A phenylalanine on an exposed loop marks this site on the target, an SCO family protein from Pseudomonadota. The binder is a nanobody, with residues numbered sequentially along each chain and not by an antibody scheme. All structures and effects here are computed, and none has been confirmed by experiment.

Target: MMAEKAKEGNVHVQIHDEVLRDQDGREVRFKRDILDDRVVVMDFVYTTCTTVCPVLTALMKKLQDRLGERLGKDVFLVSVTVDPVHDTPSKLKAYASRHGAKAGWIWLTGEKHRVDKVLKGLGAYSADYTQHPAMVLVGDAGSGEWKRFYGFPSIDQIEKAVEALLAKRGQ

Starting nanobody: QVQLVESGGGLVQAGGSLRLSCAASGSIDSIPVMGWYRQAPGKQRELVAAIIDEDLILYADSVKGRFTLSRDNAKNTVYLQMNSLKPEDTAVYYCNVMNVEMYWGQGTQVTVSS

A model of the two together, with the target as the first chain:
């Protein structure tokens, strides 16, 4: 049986504007407050992961440093937990602080059914969150343009996707 | 499509040193992450050290200051220098390469006797 060819690059995602909580415990709407009017680089982690999440978060930290003053203006980093039951806002804040996250890097949790709905729309849901594949999404919710990277893309690949989206916004 | 060849494990007394080596070959045009994980009996596989791109090195807290990770980009090889070894470092050590996919070596046993 021939498997369907995996798509690299542009993807269609469904954005569910659920009420989530950020790492400071603030209620935020996923689309309206987090995604609109900016380019986002998004990953999916859980704080008890000892394998891929430390490396993925270090990659995001390096991207944060490369973005410099652009971070928190027209480009944001967003980390969504895949284990919202365990990952309370305070646990996410501690994890983010340990990894050197600065303003402009938002960490999201919330009620499980709301987080699951957001993850399903993004194609990032797994019934067993420990089997969650590493991925990065780069996108602009306003235009509906999203690119998905499975695994660990290089910083150059992520930056190229970000720059392409920013260039389109300036048009 | 990446092959990993590991070497350097063995038996050593506490306080001793070992150097692990892992060479990557195959479809390796751009490898943003190379490193080492370990797994002790009955425990989850955990990160020991990883190099991300050329200049970011991440160490587990338990090995920081004792282990040094280095990379020879011309040879696509990473080395893990393990000094001041403790019985708690006993594990199977796995070389790891990450890009779009994750690739693992076969593992090499490190045993630290007291």
């Amino acid at each position: 049986m021939m498997a369907e060819k995996a798509k690299e690059g542009n993807v269609h995602v469904q954005i569910h504007d659920e009420v989530l909580r950020d790492q400071d415990g603030r209620e935020v709407r996923f689309k309206r407050d987090i995604l609109d009017d900016r380019v986002v680089v998004m990953d999916f982690v859980y704080t008890t992961c000892t394998t891929v999440c430390p490396v993925l978060t270090a990659l995001m930290k390096k991207l944060q440093d490369r973005l410099g003053e652009r971070l928190g203006k027209d480009v944001f980093l967003v980390s969504v937990t895949v284990d919202p039951v365990h990952d309370t806002p305070s646990k996410l804040k501690a994890y983010a602080s340990r990894h050197g996250a600065k303003a402009g890097w938002i960490w999201l949790t919330g009620e499980k059914h709301r987080v699951d709905k957001v993850l399903k729309g993004l194609g990032a849901y797994s019934a067993d969150y420990t089997q969650h594949p590493a991925m990065v999404l780069v996108g602009d919710a306003g235009s509906g343009e999203w690119k998905r990277f499975y695994g660990f893309p290089s910083i150059d690949q992520i930056e190229k996707a970000v720059e392409a989206l920013l260039a389109k916004r300036g048009q | 499509q990446v092959q990993l060849v590991e070497s350097g494990g063995g038996l050593v007394q506490a306080g001793g040193s070992l150097r692990l080596s892992c060479a990557a070959s195959g479809s390796i045009d751009s490898i943003p992450v190379m490193g080492w994980y370990r797994q002790a009996p009955g425990k989850q596989r955990e990160l020991v050290a990883a190099i991300i791109d050329e200049d970011l090195i991440l160490y587990a807290d338990s090995v920081k200051g004792r282990f040094t990770l280095s990379r020879d980009n011309a040879k696509n090889t990473v080395y893990l220098q393990m000094n001041s070894l403790k019985p708690e470092d006993t594990a199977v050590y796995y070389c790891n390469v990450m890009n779009v996919e994750m690739y693992w070596g076969q593992g090499t046993q490190v045993t630290v006797s007291s």

At the start, the binder's CDR3 loop meets that phenylalanine, Phe152. CDR2 lies against the target's Val55, Ala58 and Lys62, while the framework hydrogen-bonds to the target's Thr50 and Thr51.

## Step 1: Position 98

Q: What does leucine in place of Met98 do in the binder's CDR3?

A: Predicted binding is essentially unchanged. Both side chains pack against the target's Val55 and Phe152, suggesting that this hydrophobic patch accepts either shape. The starting design stays.

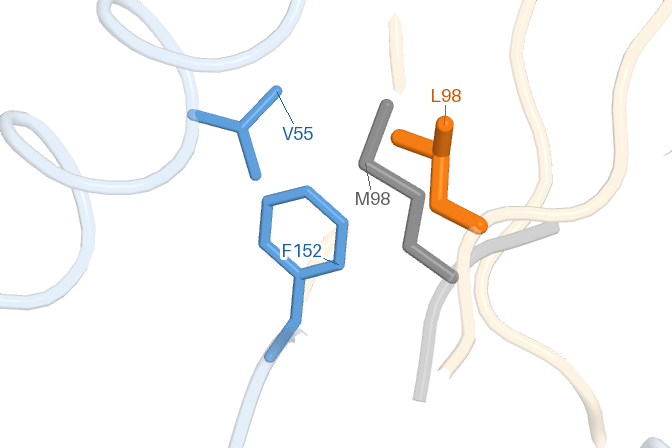
Leucine in place of Met98 beside target Val55 and Phe152, with the old side chain gray, the new one orange and target residues blue. Each close-up shows one of several predicted models, with close polar atoms joined by dashes; the text follows the consensus of the predictions, so the two can differ.

## Step 2: Position 31

Q: And aspartate in place of Ile31, in CDR1?

A: This mutation is predicted to strengthen binding. Isoleucine has no steady partner, whereas aspartate forms a salt bridge with the target's Lys5. The binder's Ser27, Val33 and Ile52 also gain contacts with the target's N-terminal segment, so the new charge may help hold it in place. Asp31 is carried forward.

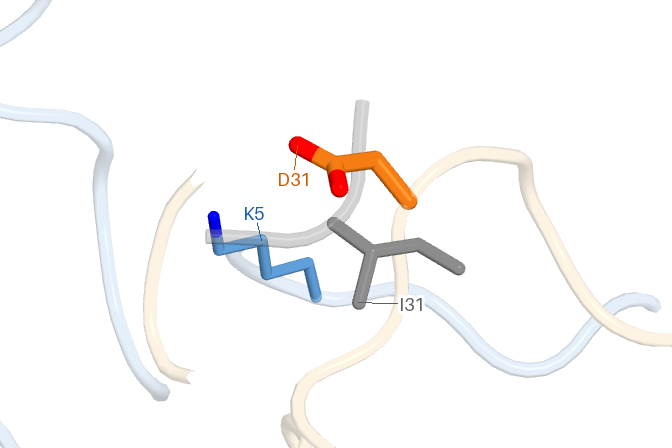
Aspartate in place of Ile31, with target Lys5.

## Step 3: Position 56

Q: Does isoleucine in place of Leu56, in CDR2, make a difference?

A: It is predicted to weaken binding. Leucine rests on the target's Ala58 and Lys62, but isoleucine keeps only Lys62, and several contacts with target Lys5 disappear. Branching nearer the backbone may suit this helical surface less well. Leu56 stays.

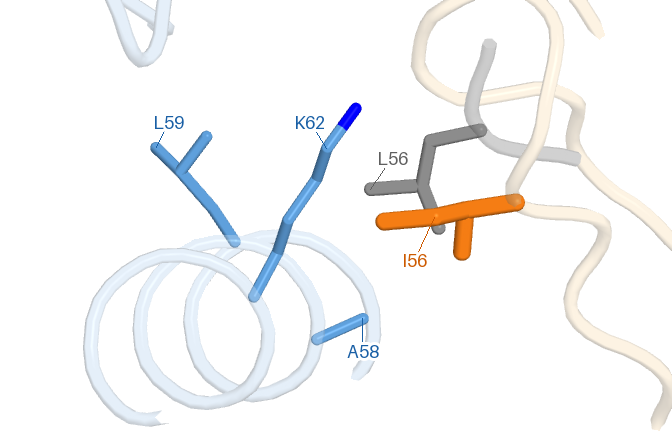
Isoleucine in place of Leu56, with target Ala58, Leu59 and Lys62.

## Step 4: Position 29

Q: What follows from arginine in place of Asp29, in CDR1?

A: The prediction is weaker binding than in the best design so far. Asp29 makes a backbone hydrogen bond with the target's Ala3, while arginine finds no lasting contact, and binder Ser27 lets go of target Met2 and Ala3. A positive charge may be unwelcome near the target's Lys5 and Lys7. Aspartate remains.

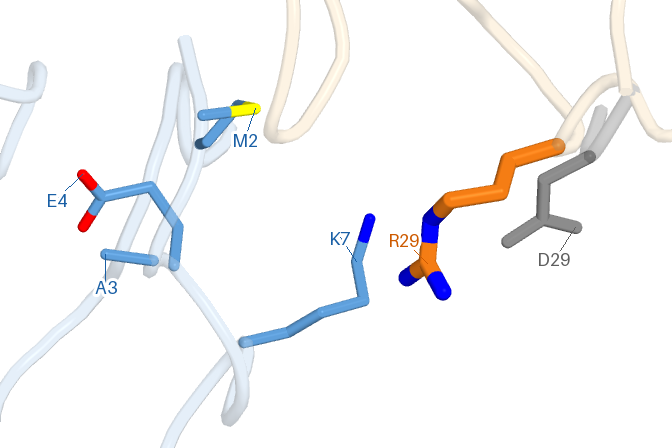
Arginine in place of Asp29, with target Met2, Ala3, Glu4 and Lys7.

## Step 5: Position 100

Q: How does phenylalanine in place of Val100 fare in CDR3?

A: This mutation is predicted to weaken binding. Valine nestles among the target's Glu4, Ala6, Lys7 and Tyr150, with a backbone hydrogen bond to Glu4. Phenylalanine retains only Tyr150, probably because its ring is too bulky for the space. Val100 is kept.

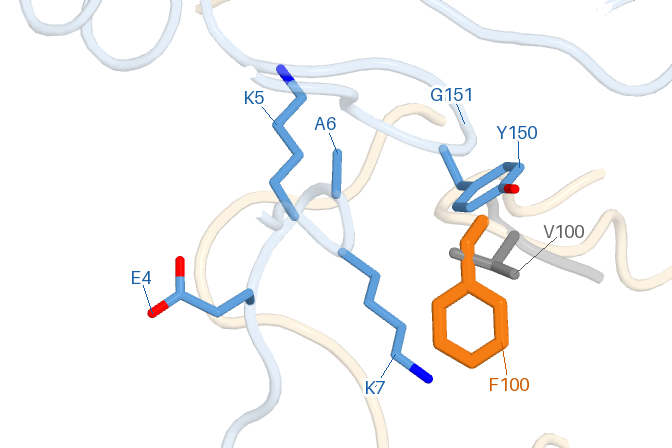
Phenylalanine in place of Val100, with target Glu4 through Lys7, Tyr150 and Gly151.

## Step 6: Positions 29 and 55

Q: What about glutamine in place of Asp29, together with alanine in place of Asp55 in CDR2?

A: The pair is predicted to weaken binding greatly. Glutamine loses the backbone bond to target Ala3 and merely brushes the N-terminal segment, while the binder's residue 55 only grazes target Lys62 before and after. The visible damage lies around the N-terminal segment, but neither mutation can be blamed alone. Both are dropped.

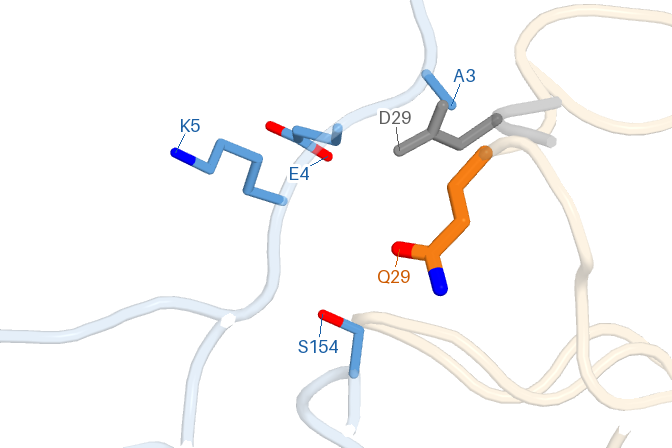
Glutamine in place of Asp29, with the old binder laid onto the new pose beside target Ala3, Glu4, Lys5 and Ser154.

## Step 7: Position 56

Q: Where does methionine in place of Leu56 take the design?

A: Predicted binding weakens. Methionine covers the target's Ala58 and Lys62 just as leucine does, so the local contacts do not explain the result. Farther away, binder Ser27 and Val33 lose their hold on the target's N-terminal segment. Leucine stays.

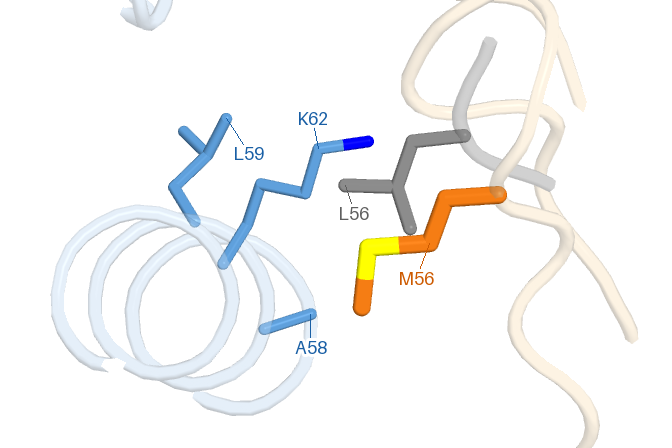
Methionine in place of Leu56, with target Ala58, Leu59 and Lys62.

## Step 8: Position 99

Q: What happens with glycine in place of Asn99, in CDR3?

A: Binding is predicted to strengthen. Asparagine lies against the target's Ala3, Glu4 and Lys5, whereas glycine makes only glancing contacts. Meanwhile, binder Asp53 gains a salt bridge with target Lys62. Removing a side chain may give the N-terminal segment room, or let CDR3 bend more easily. Gly99 joins the best design so far.

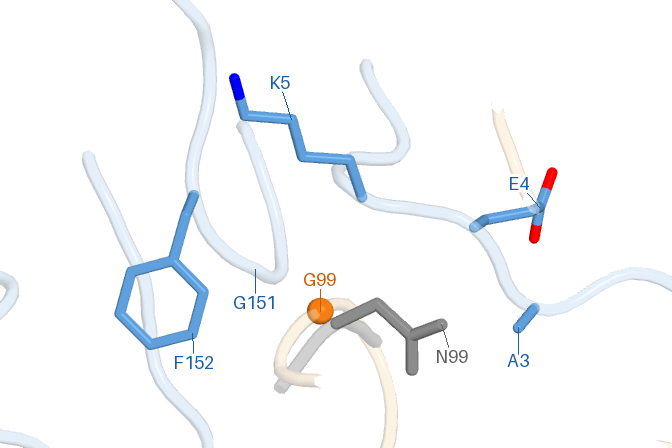
Glycine in place of Asn99, with target Ala3, Glu4, Lys5, Gly151 and Phe152.

## Step 9: Positions 29 and 99

Q: Now take arginine in place of Asp29 and alanine in place of Gly99: what results?

A: Together they are predicted to weaken binding sharply. Arginine touches the target's Met2 and Glu4 but gives up aspartate's hydrogen bonds to the backbone of Ala3 and Lys5. Alanine meets target Ala3 and Glu4, and binder Val100 stops packing on Glu4. Step 4 makes arginine a suspect, though alanine's share is unknown. Neither is kept.

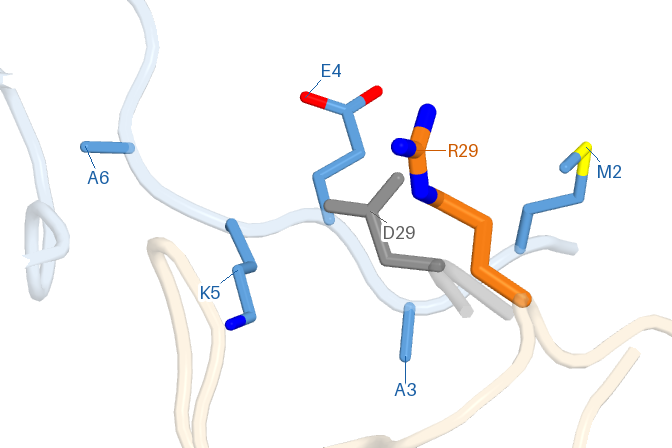
Arginine in place of Asp29, with target Met2 through Ala6.

## Step 10: Position 29

Q: What is the effect of serine in place of Asp29?

A: Binding is predicted to stay about the same. Serine loses the contacts with target Glu4 and Lys5, but keeps the backbone bond to Ala3 and adds another through its hydroxyl. A negative charge therefore seems dispensable if the hydrogen bonding survives. The best design so far retains aspartate.

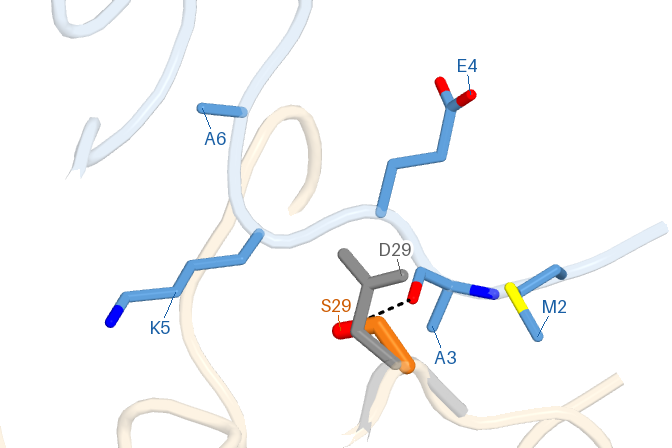
Serine in place of Asp29, with target Met2 through Ala6.

## Step 11: Position 52

Q: How does the design respond to asparagine in place of Ile52, in CDR2?

A: The mutation is predicted to weaken binding severely. Isoleucine packs against the target's Val55 and Leu59, and its backbone bonds to Lys5. With asparagine, the binder cannot be placed reliably, so its contacts are unknown. Burying a polar amide against that hydrophobic surface is probably costly. Ile52 stays.

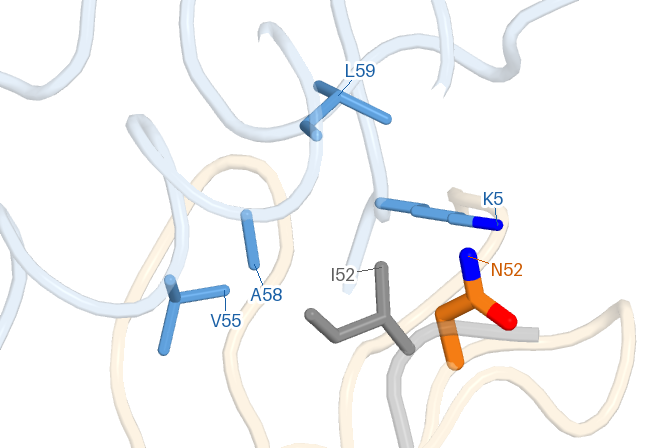
Asparagine in place of Ile52, with the variant laid onto the earlier design's pose beside target Lys5, Val55, Ala58 and Leu59.

## Step 12: Positions 56 and 100

Q: What comes of aspartate in place of Leu56, plus leucine in place of Val100?

A: Weaker binding is predicted. Asp56 gains a salt bridge with target Lys62 but leaves Ala58. Leu100 keeps the target's Lys7 and Tyr150 but loses Glu4 and Ala6. Either mutation could be responsible, and the added salt bridge does not rescue the pair. Both are set aside.

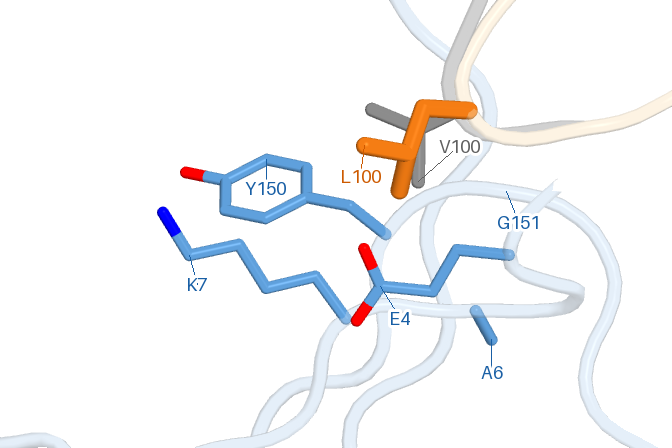
Leucine in place of Val100, with target Glu4, Ala6, Lys7, Tyr150 and Gly151.

## Step 13: Positions 29 and 33

Q: What about glutamate in place of Asp29 with phenylalanine in place of Val33, both in CDR1?

A: The combination is predicted to strengthen binding. Glutamate preserves the bonds to the backbone of target Ala3 and Lys5 and also reaches Met2. Phenylalanine keeps valine's contact with target Lys5 and extends to Phe152, while the backbones of binder Ser30 and Asp31 gain bonds to Lys5. Credit cannot be divided between the mutations, and both go forward.

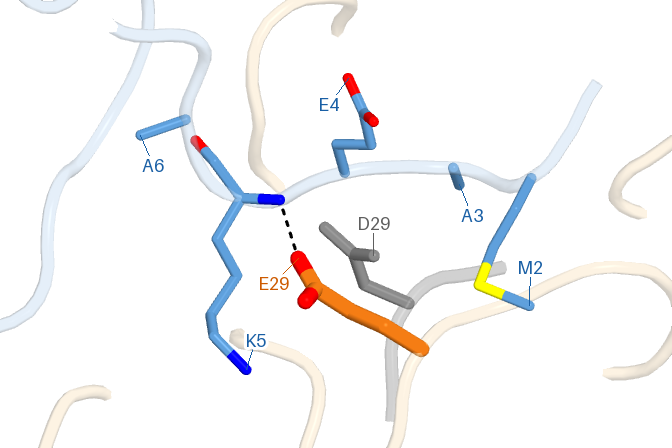
Glutamate in place of Asp29, with target Met2 through Ala6.

## Step 14: Position 33

Q: Does methionine in place of Phe33 change anything?

A: Predicted binding hardly moves. Methionine also spans the target's Lys5 and Phe152, although binder Ser30 and Asp53 lose some contacts. A long hydrophobic side chain appears sufficient, aromatic or not. Phe33 remains.

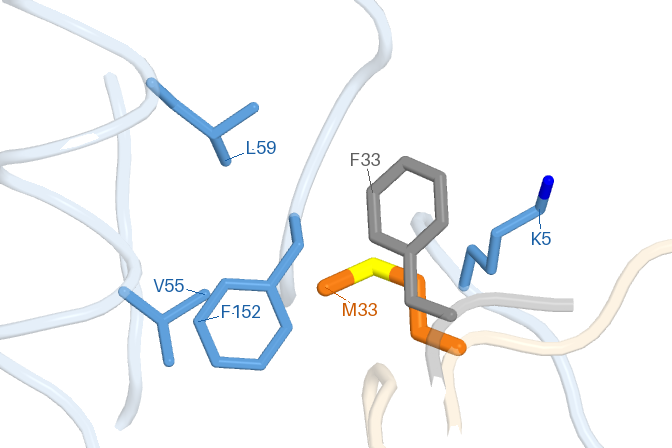
Methionine in place of Phe33, with target Lys5, Val55, Leu59 and Phe152.

## Step 15: Position 99

Q: What does asparagine in place of Gly99 do in this setting?

A: It is predicted to weaken binding. Where glycine only skims the target, asparagine makes a backbone hydrogen bond with Phe152, but binder Glu29 loses target Met2 and Ala3, and Ser30 loses its bond to Lys5. As in step 8, a side chain here may interfere with the N-terminal segment. Glycine stays.

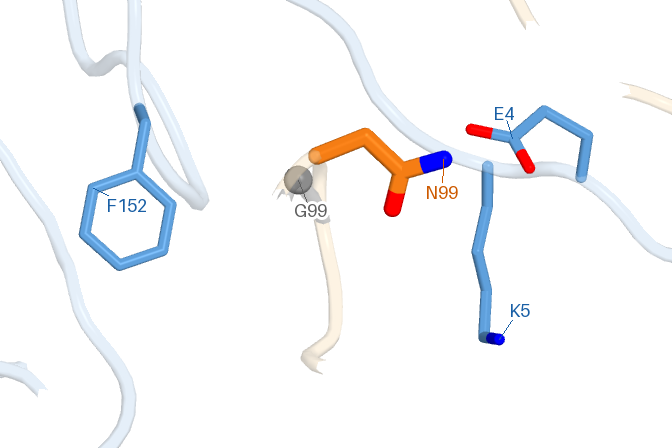
Asparagine in place of Gly99, with target Glu4, Lys5 and Phe152.

## What this target asks of a binder

The best design overall comes from step 13 and carries Glu29, Asp31, Phe33 and Gly99. It is predicted to bind far more strongly than the starting nanobody.

Final design: QVQLVESGGGLVQAGGSLRLSCAASGSIESDPFMGWYRQAPGKQRELVAAIIDEDLILYADSVKGRFTLSRDNAKNTVYLQMNSLKPEDTAVYYCNVMGVEMYWGQGTQVTVSS

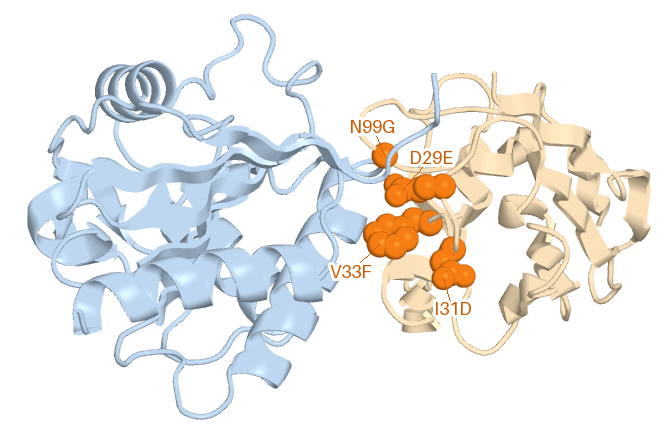
The whole final complex, with the target pale blue, the binder pale orange and the side chains that differ from the start as orange spheres.

The predictions favor a binder that holds the target's N-terminal segment between CDR1 and CDR3. That means aspartate at binder position 31 near target Lys5, a hydrogen-bonding residue such as glutamate, aspartate or serine at 29, glycine at 99 and a compact valine at 100.

Over the target's Val55, Ala58, Leu59 and Phe152, they favor hydrophobic side chains: isoleucine at binder position 52, leucine at 56, phenylalanine or methionine at 33, and methionine or leucine at 98. The binder's framework bonds to target Thr50 and Thr51, and the salt bridges from its Asp53 and Glu54 to target Lys62, complete the modelled interface, though no step tests them directly.

The predictions argue against arginine at 29, asparagine at 52 or 99, extra bulk at 100 and the replacements tried for Leu56.